Mutating a minibinder against an archaeal ferredoxin

The target was ferredoxin from Candidatus Bathyarchaeota archaeon.

Target sequence: MAVFLENHDVSLRRSSVVIKVRIDYERCLGCKNCIRSCTFGVLEWLDEGPIVVDPHSCHGCRECERNCPTQAIEIVEK

Starting binder: GPSKKEAYKERRKAIYRIFMTTIKTAKKKGEKSAKELEKAFQDTFNSPADPSEIFEVVSKEFKKKYPSPEVLKRIKEAEEVRKKYLEALNQ

Predicted starting complex, target first:
């Protein structure tokens, strides 16, 4: 474990991770694979595509991203 | 009445519809700000942030970058729905 560095070193472990869900609705085919694969209830279908109804329940499993045939969904960890 | 979890989800759906409908309208009209507004909306809405903070941040950007009477009316209507919802929870 690095004890301390004055400048940021990208090799240092982070204490927390923020997960963001990004959806490109122009790529979405309407197949609903992402809804079926999200077992934590993060996504629901509304009108023409998936929406994030509960971002706090997302733990970053990436099943929605993996099961989207057009890569319309991206999981970004920061 | 609906559970707290379902009420939370319904509030997010209402917020989504207000701003995404506005964004779609702006895109059809060729408004230059429409892509910027969509990006700001998704960056805030899809993060684990408090719904009240999401609404305030996004409303400021819409009022600033797309201040049409239609947008202002929709934001005001959404504020009234949210106010009634919060009052119901506090009783």

All structures and binding effects here were computed rather than measured, so they may be mistaken.

The first variant, K9->L with R12->P and A49->V, was predicted to be very unfavorable for binding. In the starting design, which was the reference, K9 formed a salt bridge with target E44, R12 hydrogen bonded to the backbone of target V52 and V53, and loop residue A49 grazed target H56. The variant could not be placed reliably on the target. Losing those polar contacts and putting proline inside helix 1 were both plausible causes, but the mutations were not separated.

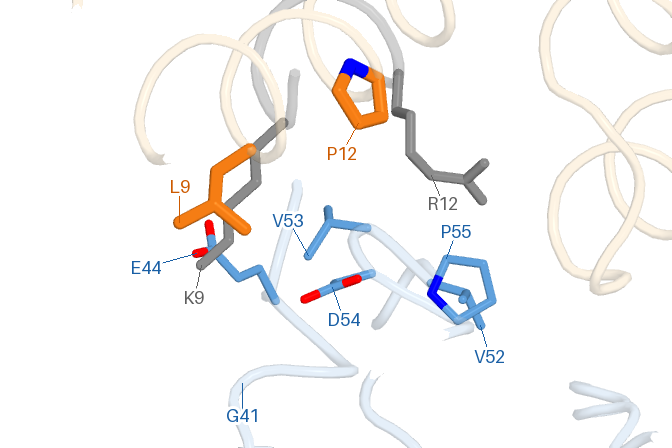
K9->L and R12->P near target E44, V52 and V53, with old side chains in gray, new ones in orange and target residues in blue. The close-ups each come from a single predicted structure, whose polar contacts are dashed; the description keeps to bonds found in a majority of the models.

There was reason to expect that R17->Q made binding neither stronger nor weaker. This helix 1 residue still lay against target L46, and its salt bridge with target D47 became a hydrogen bond. A neutral polar partner apparently sufficed.

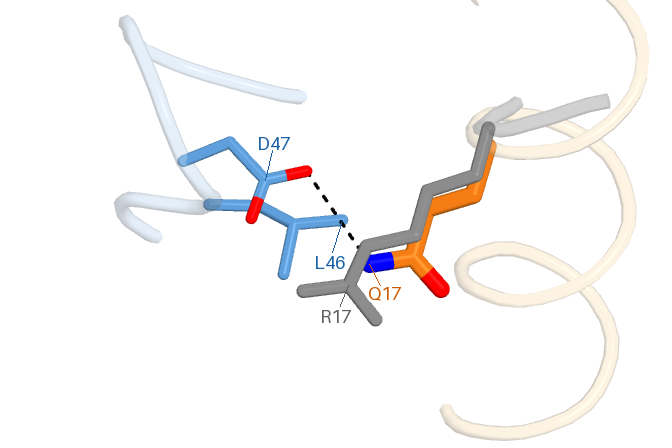
R17->Q beside target L46 and D47, with the old binder superimposed.

Next came N46->D, which gave a looser predicted binder than the reference. At the end of helix 2, asparagine had hydrogen bonded to the backbone of target V21 and touched target V52. Aspartate lost both interactions and sat against target K20, V21 and R22, while binder R12 lost its bond to target V53. Aspartate cannot donate a side-chain hydrogen bond, which may have mattered more than the positive charges nearby.

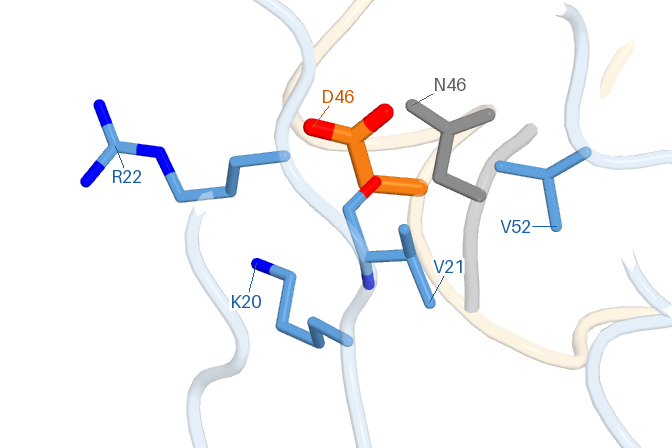
N46->D among target K20, V21, R22 and V52.

For Y16->W with N46->T, no effect on affinity was predicted. Tryptophan in helix 1 covered target Y25, L46 and I51 as tyrosine had, minus the hydrogen bond to Y25. Threonine kept the bond to the target V21 backbone and the contact with target V52. Its hydroxyl can donate, which fitted the explanation for aspartate.

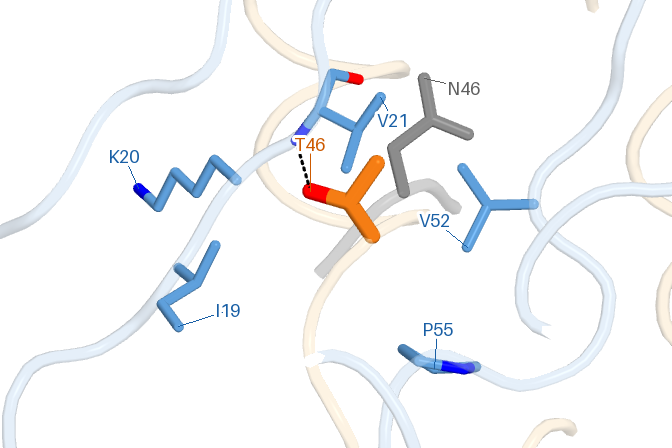
N46->T near target K20, V21 and V52.

The combination Y16->F, F45->Y and K65->D was computed to be neutral for binding. Phenylalanine also covered target Y25, L46 and I51 without a hydrogen bond, suggesting that the ring was the useful part at binder position 16. Y45 in helix 2 only brushed the target, and position 65 in helix 3 had no lasting contact with either side chain.

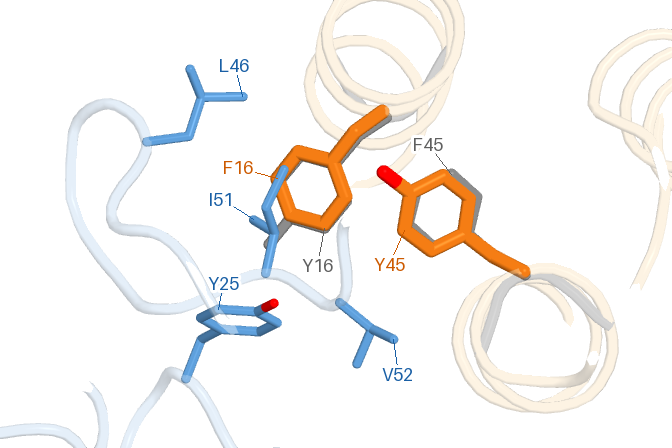
Y16->F and F45->Y near target Y25, L46, I51 and V52, with the old binder superimposed.

With Q42->H in helix 2, binding was expected to be about as strong as before. Glutamine's hydrogen bond to the backbone of target I23 gave way to histidine resting on target Y25. The binder moved, and its K9 gained a bond to the target G41 backbone while Y16 and N46 lost theirs to the target. The gains and losses may have canceled.

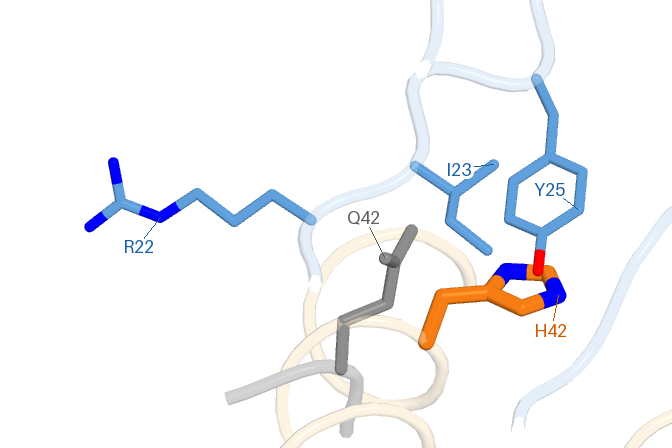
Q42->H near target R22, I23 and Y25.

K27->Q produced a binder modelled to be as tight as the reference. This helix 1 lysine had only skimmed target E26 and glutamine made no persistent contact, so little seemed to be at stake.

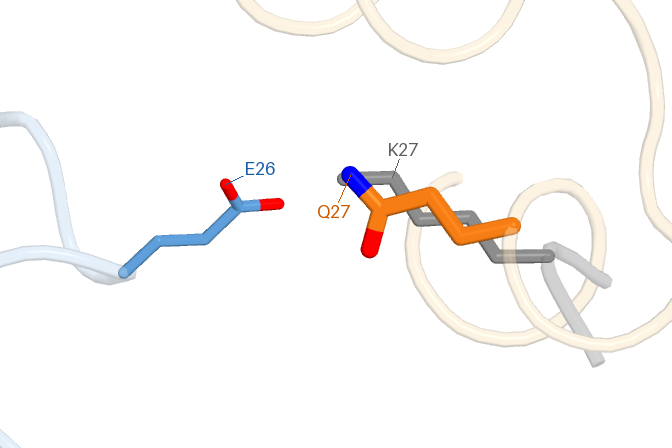
K27->Q near target E26.

The predicted effect of Q42->R on affinity was negligible. Like histidine, arginine traded the bond to target I23 for contact with target Y25, and the binder settled differently. Binder K5 and K9 found new hydrogen bonds to the target backbone, perhaps offsetting those lost by R12 and Y16.

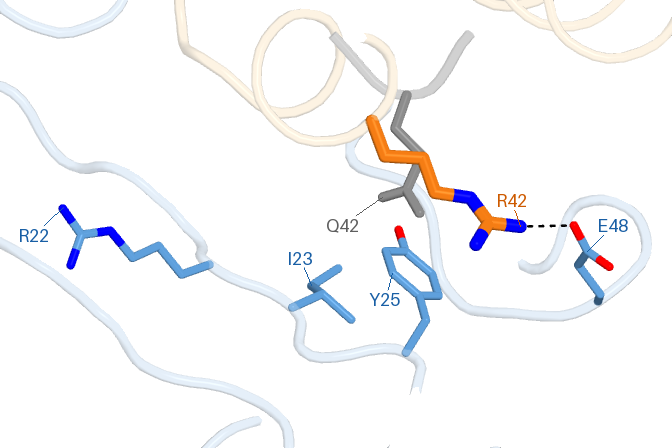
Q42->R near target R22, I23, Y25 and E48.

K13->M was predicted to be unfavorable for binding. This helix 1 lysine had lain across target L46 and V53 and formed a salt bridge with target E44. Methionine kept the hydrophobic contacts and added target I51, but could not pair with the glutamate. The charge was evidently worth more than the extra packing.

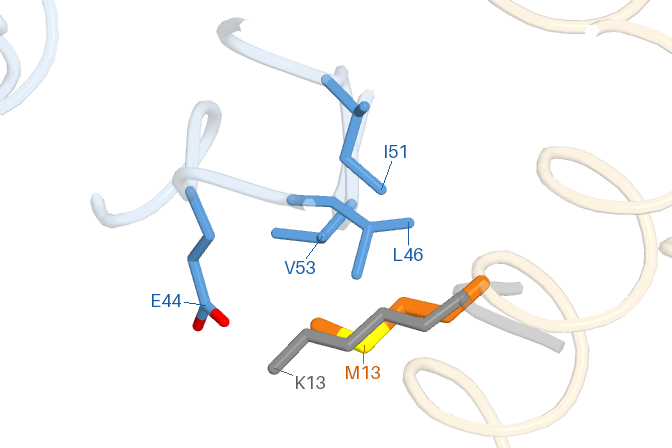
K13->M among target E44, L46, I51 and V53.

Y8->F was expected to leave binding neither stronger nor weaker. The helix 1 tyrosine had made only glancing contact with target V53 through H56, and phenylalanine still grazed V53 and D54. The hydroxyl seemed dispensable at that stage.

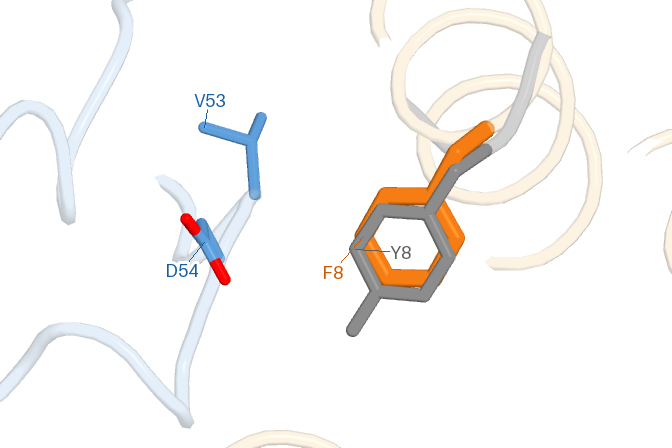
Y8->F near target V53 and D54, with the old binder superimposed.

F45->Y together with S47->E gave a tighter predicted binder, which became the reference. Serine in the loop after helix 2 had hardly reached the target, whereas glutamate lay along target K20 and formed a salt bridge with it. Y45 remained marginal, close to target I51 and V52. The gain came even though binder Y16 lost its hydrogen bond to target Y25.

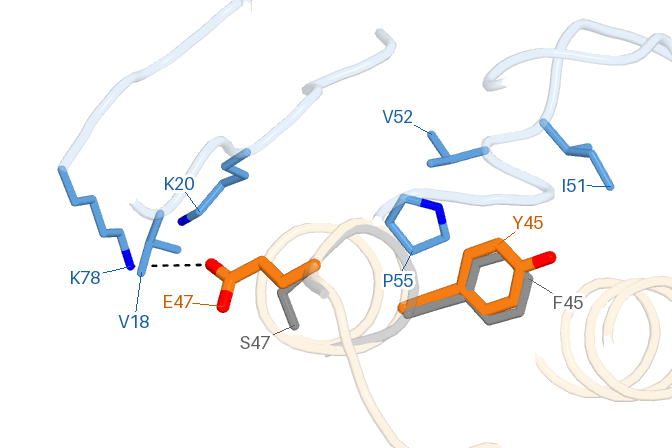
S47->E and F45->Y near target K20, I51 and V52.

For the reversion Y45->F, no change in affinity was expected. Either ring merely brushed target V52, which pointed to S47->E as the source of the previous gain. However, the bridge from binder E47 to target K20 disappeared here while binder D43 gained one to target R22, so that particular charge pair did not look essential. The reference kept Y45.

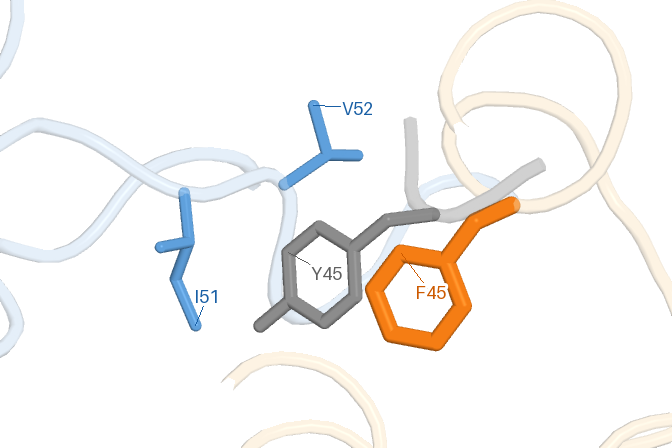
Y45->F near target I51 and V52.

R11->F was computed to be favorable for binding and was carried forward in the new reference. Neither side chain at this helix 1 position made consistent contact with the target, so the contacts did not explain the improvement.

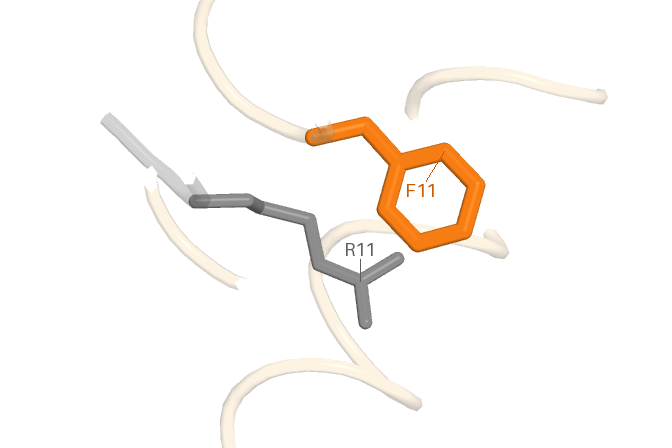
R11->F, with no target residue close enough to be drawn.

There was reason to expect that Q42->L with N46->D weakened binding. The side-chain bonds to the backbone of target I23 and V21 were both lost, and the binder changed position. Leucine leaned on target Y25, and aspartate again sat by target K20, V21 and R22. N46->D was the likelier cause, having been detrimental alone, though leucine's share was unknown.

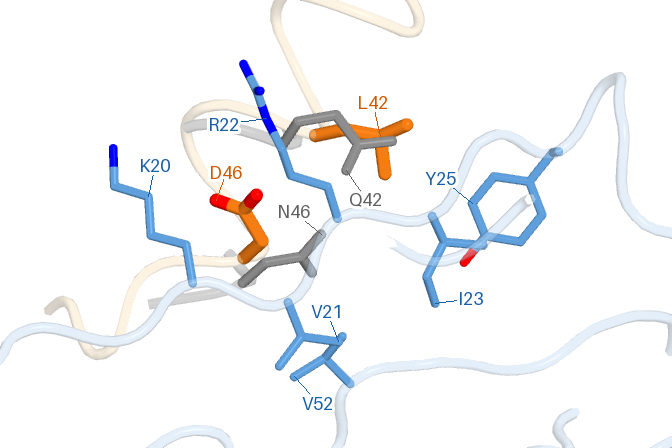
N46->D and Q42->L near target V21, R22, I23 and Y25.

The variant with K13->M, K24->E and F41->Y came out as a far looser predicted binder than the reference. Methionine again gave up the salt bridge to target E44. In the same helix, K24->E removed a bridge to target E48, and binder R17 lost its bridge to target D47. Y41 in helix 2 gained packing and a hydrogen bond with target Y25, but stripping several charge pairs from an acidic surface probably outweighed that.

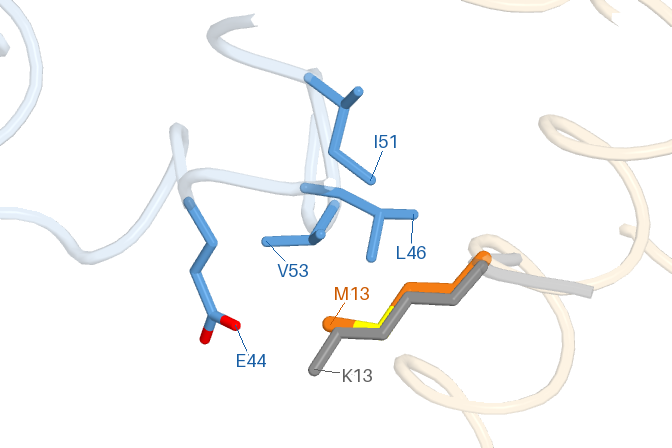
K13->M among target E44, L46, I51 and V53.

The modelled effect of F41->M, A49->T and E53->M on affinity was roughly nil. M41 grazed target Y25 as phenylalanine had, and T49 stayed in light contact with target V10 and H56. In helix 3, M53 lost glutamate's contact with target V10. These positions appeared peripheral.

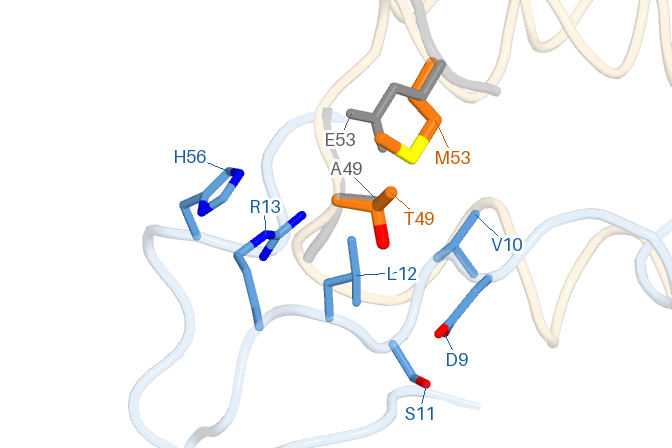
A49->T and E53->M near target V10, R13 and H56.

P48->E with A49->S was predicted to be unfavorable for binding. The loop proline had nestled against target P55 and H56, whereas glutamate scarcely reached the target. The binder shifted, and serine took over those contacts and hydrogen bonded to target H56. Losing proline's fit and rigidity was a reasonable explanation, although neither mutation was tested alone.

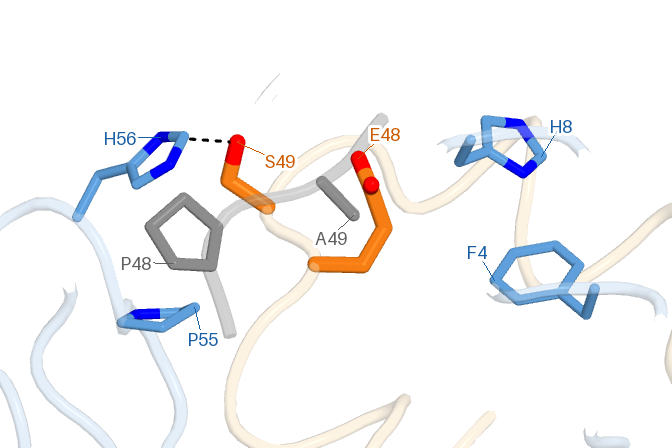
P48->E and A49->S near target H8, P55 and H56, with the old binder superimposed.

E36->R, F62->L and K65->E together were expected to make binding neither stronger nor weaker. In helix 3, leucine preserved phenylalanine's contact with target F4, while position 65 lost only a faint touch on that residue. R36 in helix 2 just grazed target A2. A smaller hydrophobic side chain seemed adequate at position 62.

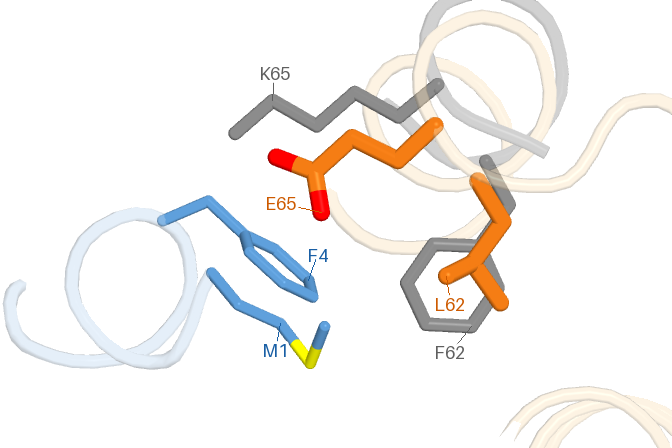
K65->E and F62->L near target M1 and F4.

Combining E38->D, E47->M and I54->L gave a tighter predicted binder, which replaced the reference. Methionine lay against target K20 without a salt bridge, D38 in helix 2 stayed clear of the target, and L54 in helix 3 touched target V10 less than isoleucine had. Elsewhere, binder F41 settled onto target Y25 and the backbone of binder N46 hydrogen bonded to that of target V21, while binder K24 lost its bridge to target E48. Better seating of helix 2 may have helped, but no single mutation could be credited.

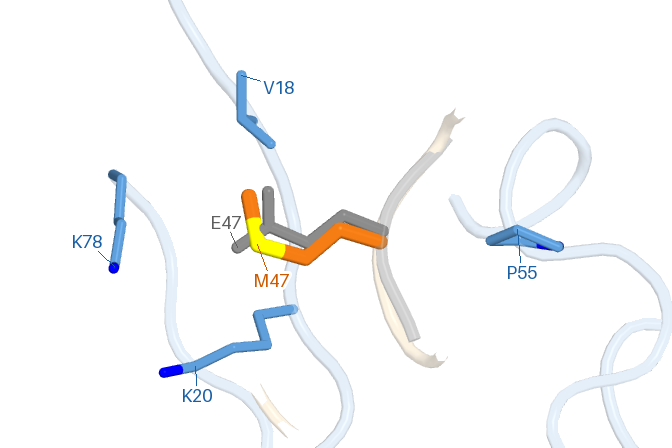
E47->M near target V18, K20 and P55.

That variant was the best overall, with far stronger predicted binding than the start and a confidently modelled interface. Relative to the start, it carried R11->F, E38->D, F45->Y, S47->M and I54->L.

Final binder: GPSKKEAYKEFRKAIYRIFMTTIKTAKKKGEKSAKELDKAFQDTYNMPADPSELFEVVSKEFKKKYPSPEVLKRIKEAEEVRKKYLEALNQ

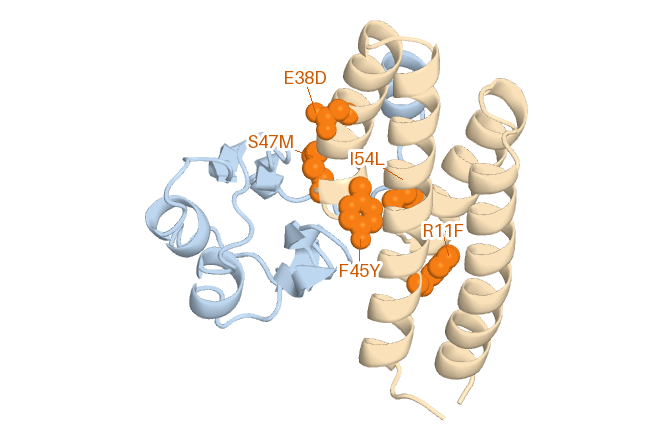
The final complex, with the target in pale blue, the binder in pale orange and side chains that differ from the start as orange spheres.

Taken together, the predictions favored a helix 1 that paired positive charges with the target's acidic residues while covering its hydrophobic strands. Binder K9 and K13 met target E44, K5 met target D54, and R12 bonded to the backbone of target V52 and V53. Of these, K13 had the most direct support. Binder position 16 accepted any of the aromatics tried over target L46 and I51, and position 17 accepted arginine or glutamine opposite target D47.

Along helix 2 and the loop, the predictions favored a hydrogen bond donor such as asparagine or threonine at binder position 46, facing the target V21 backbone. They also favored a long side chain at 47, glutamate or methionine, against target K20, and proline at 48 against target P55 and H56. Position 42 was more forgiving, and phenylalanine at 11 helped for unexplained reasons. The changes to avoid were aspartate at 46, removing the charge at 13 and, on evidence from combined mutations only, replacing P48 or putting proline into helix 1.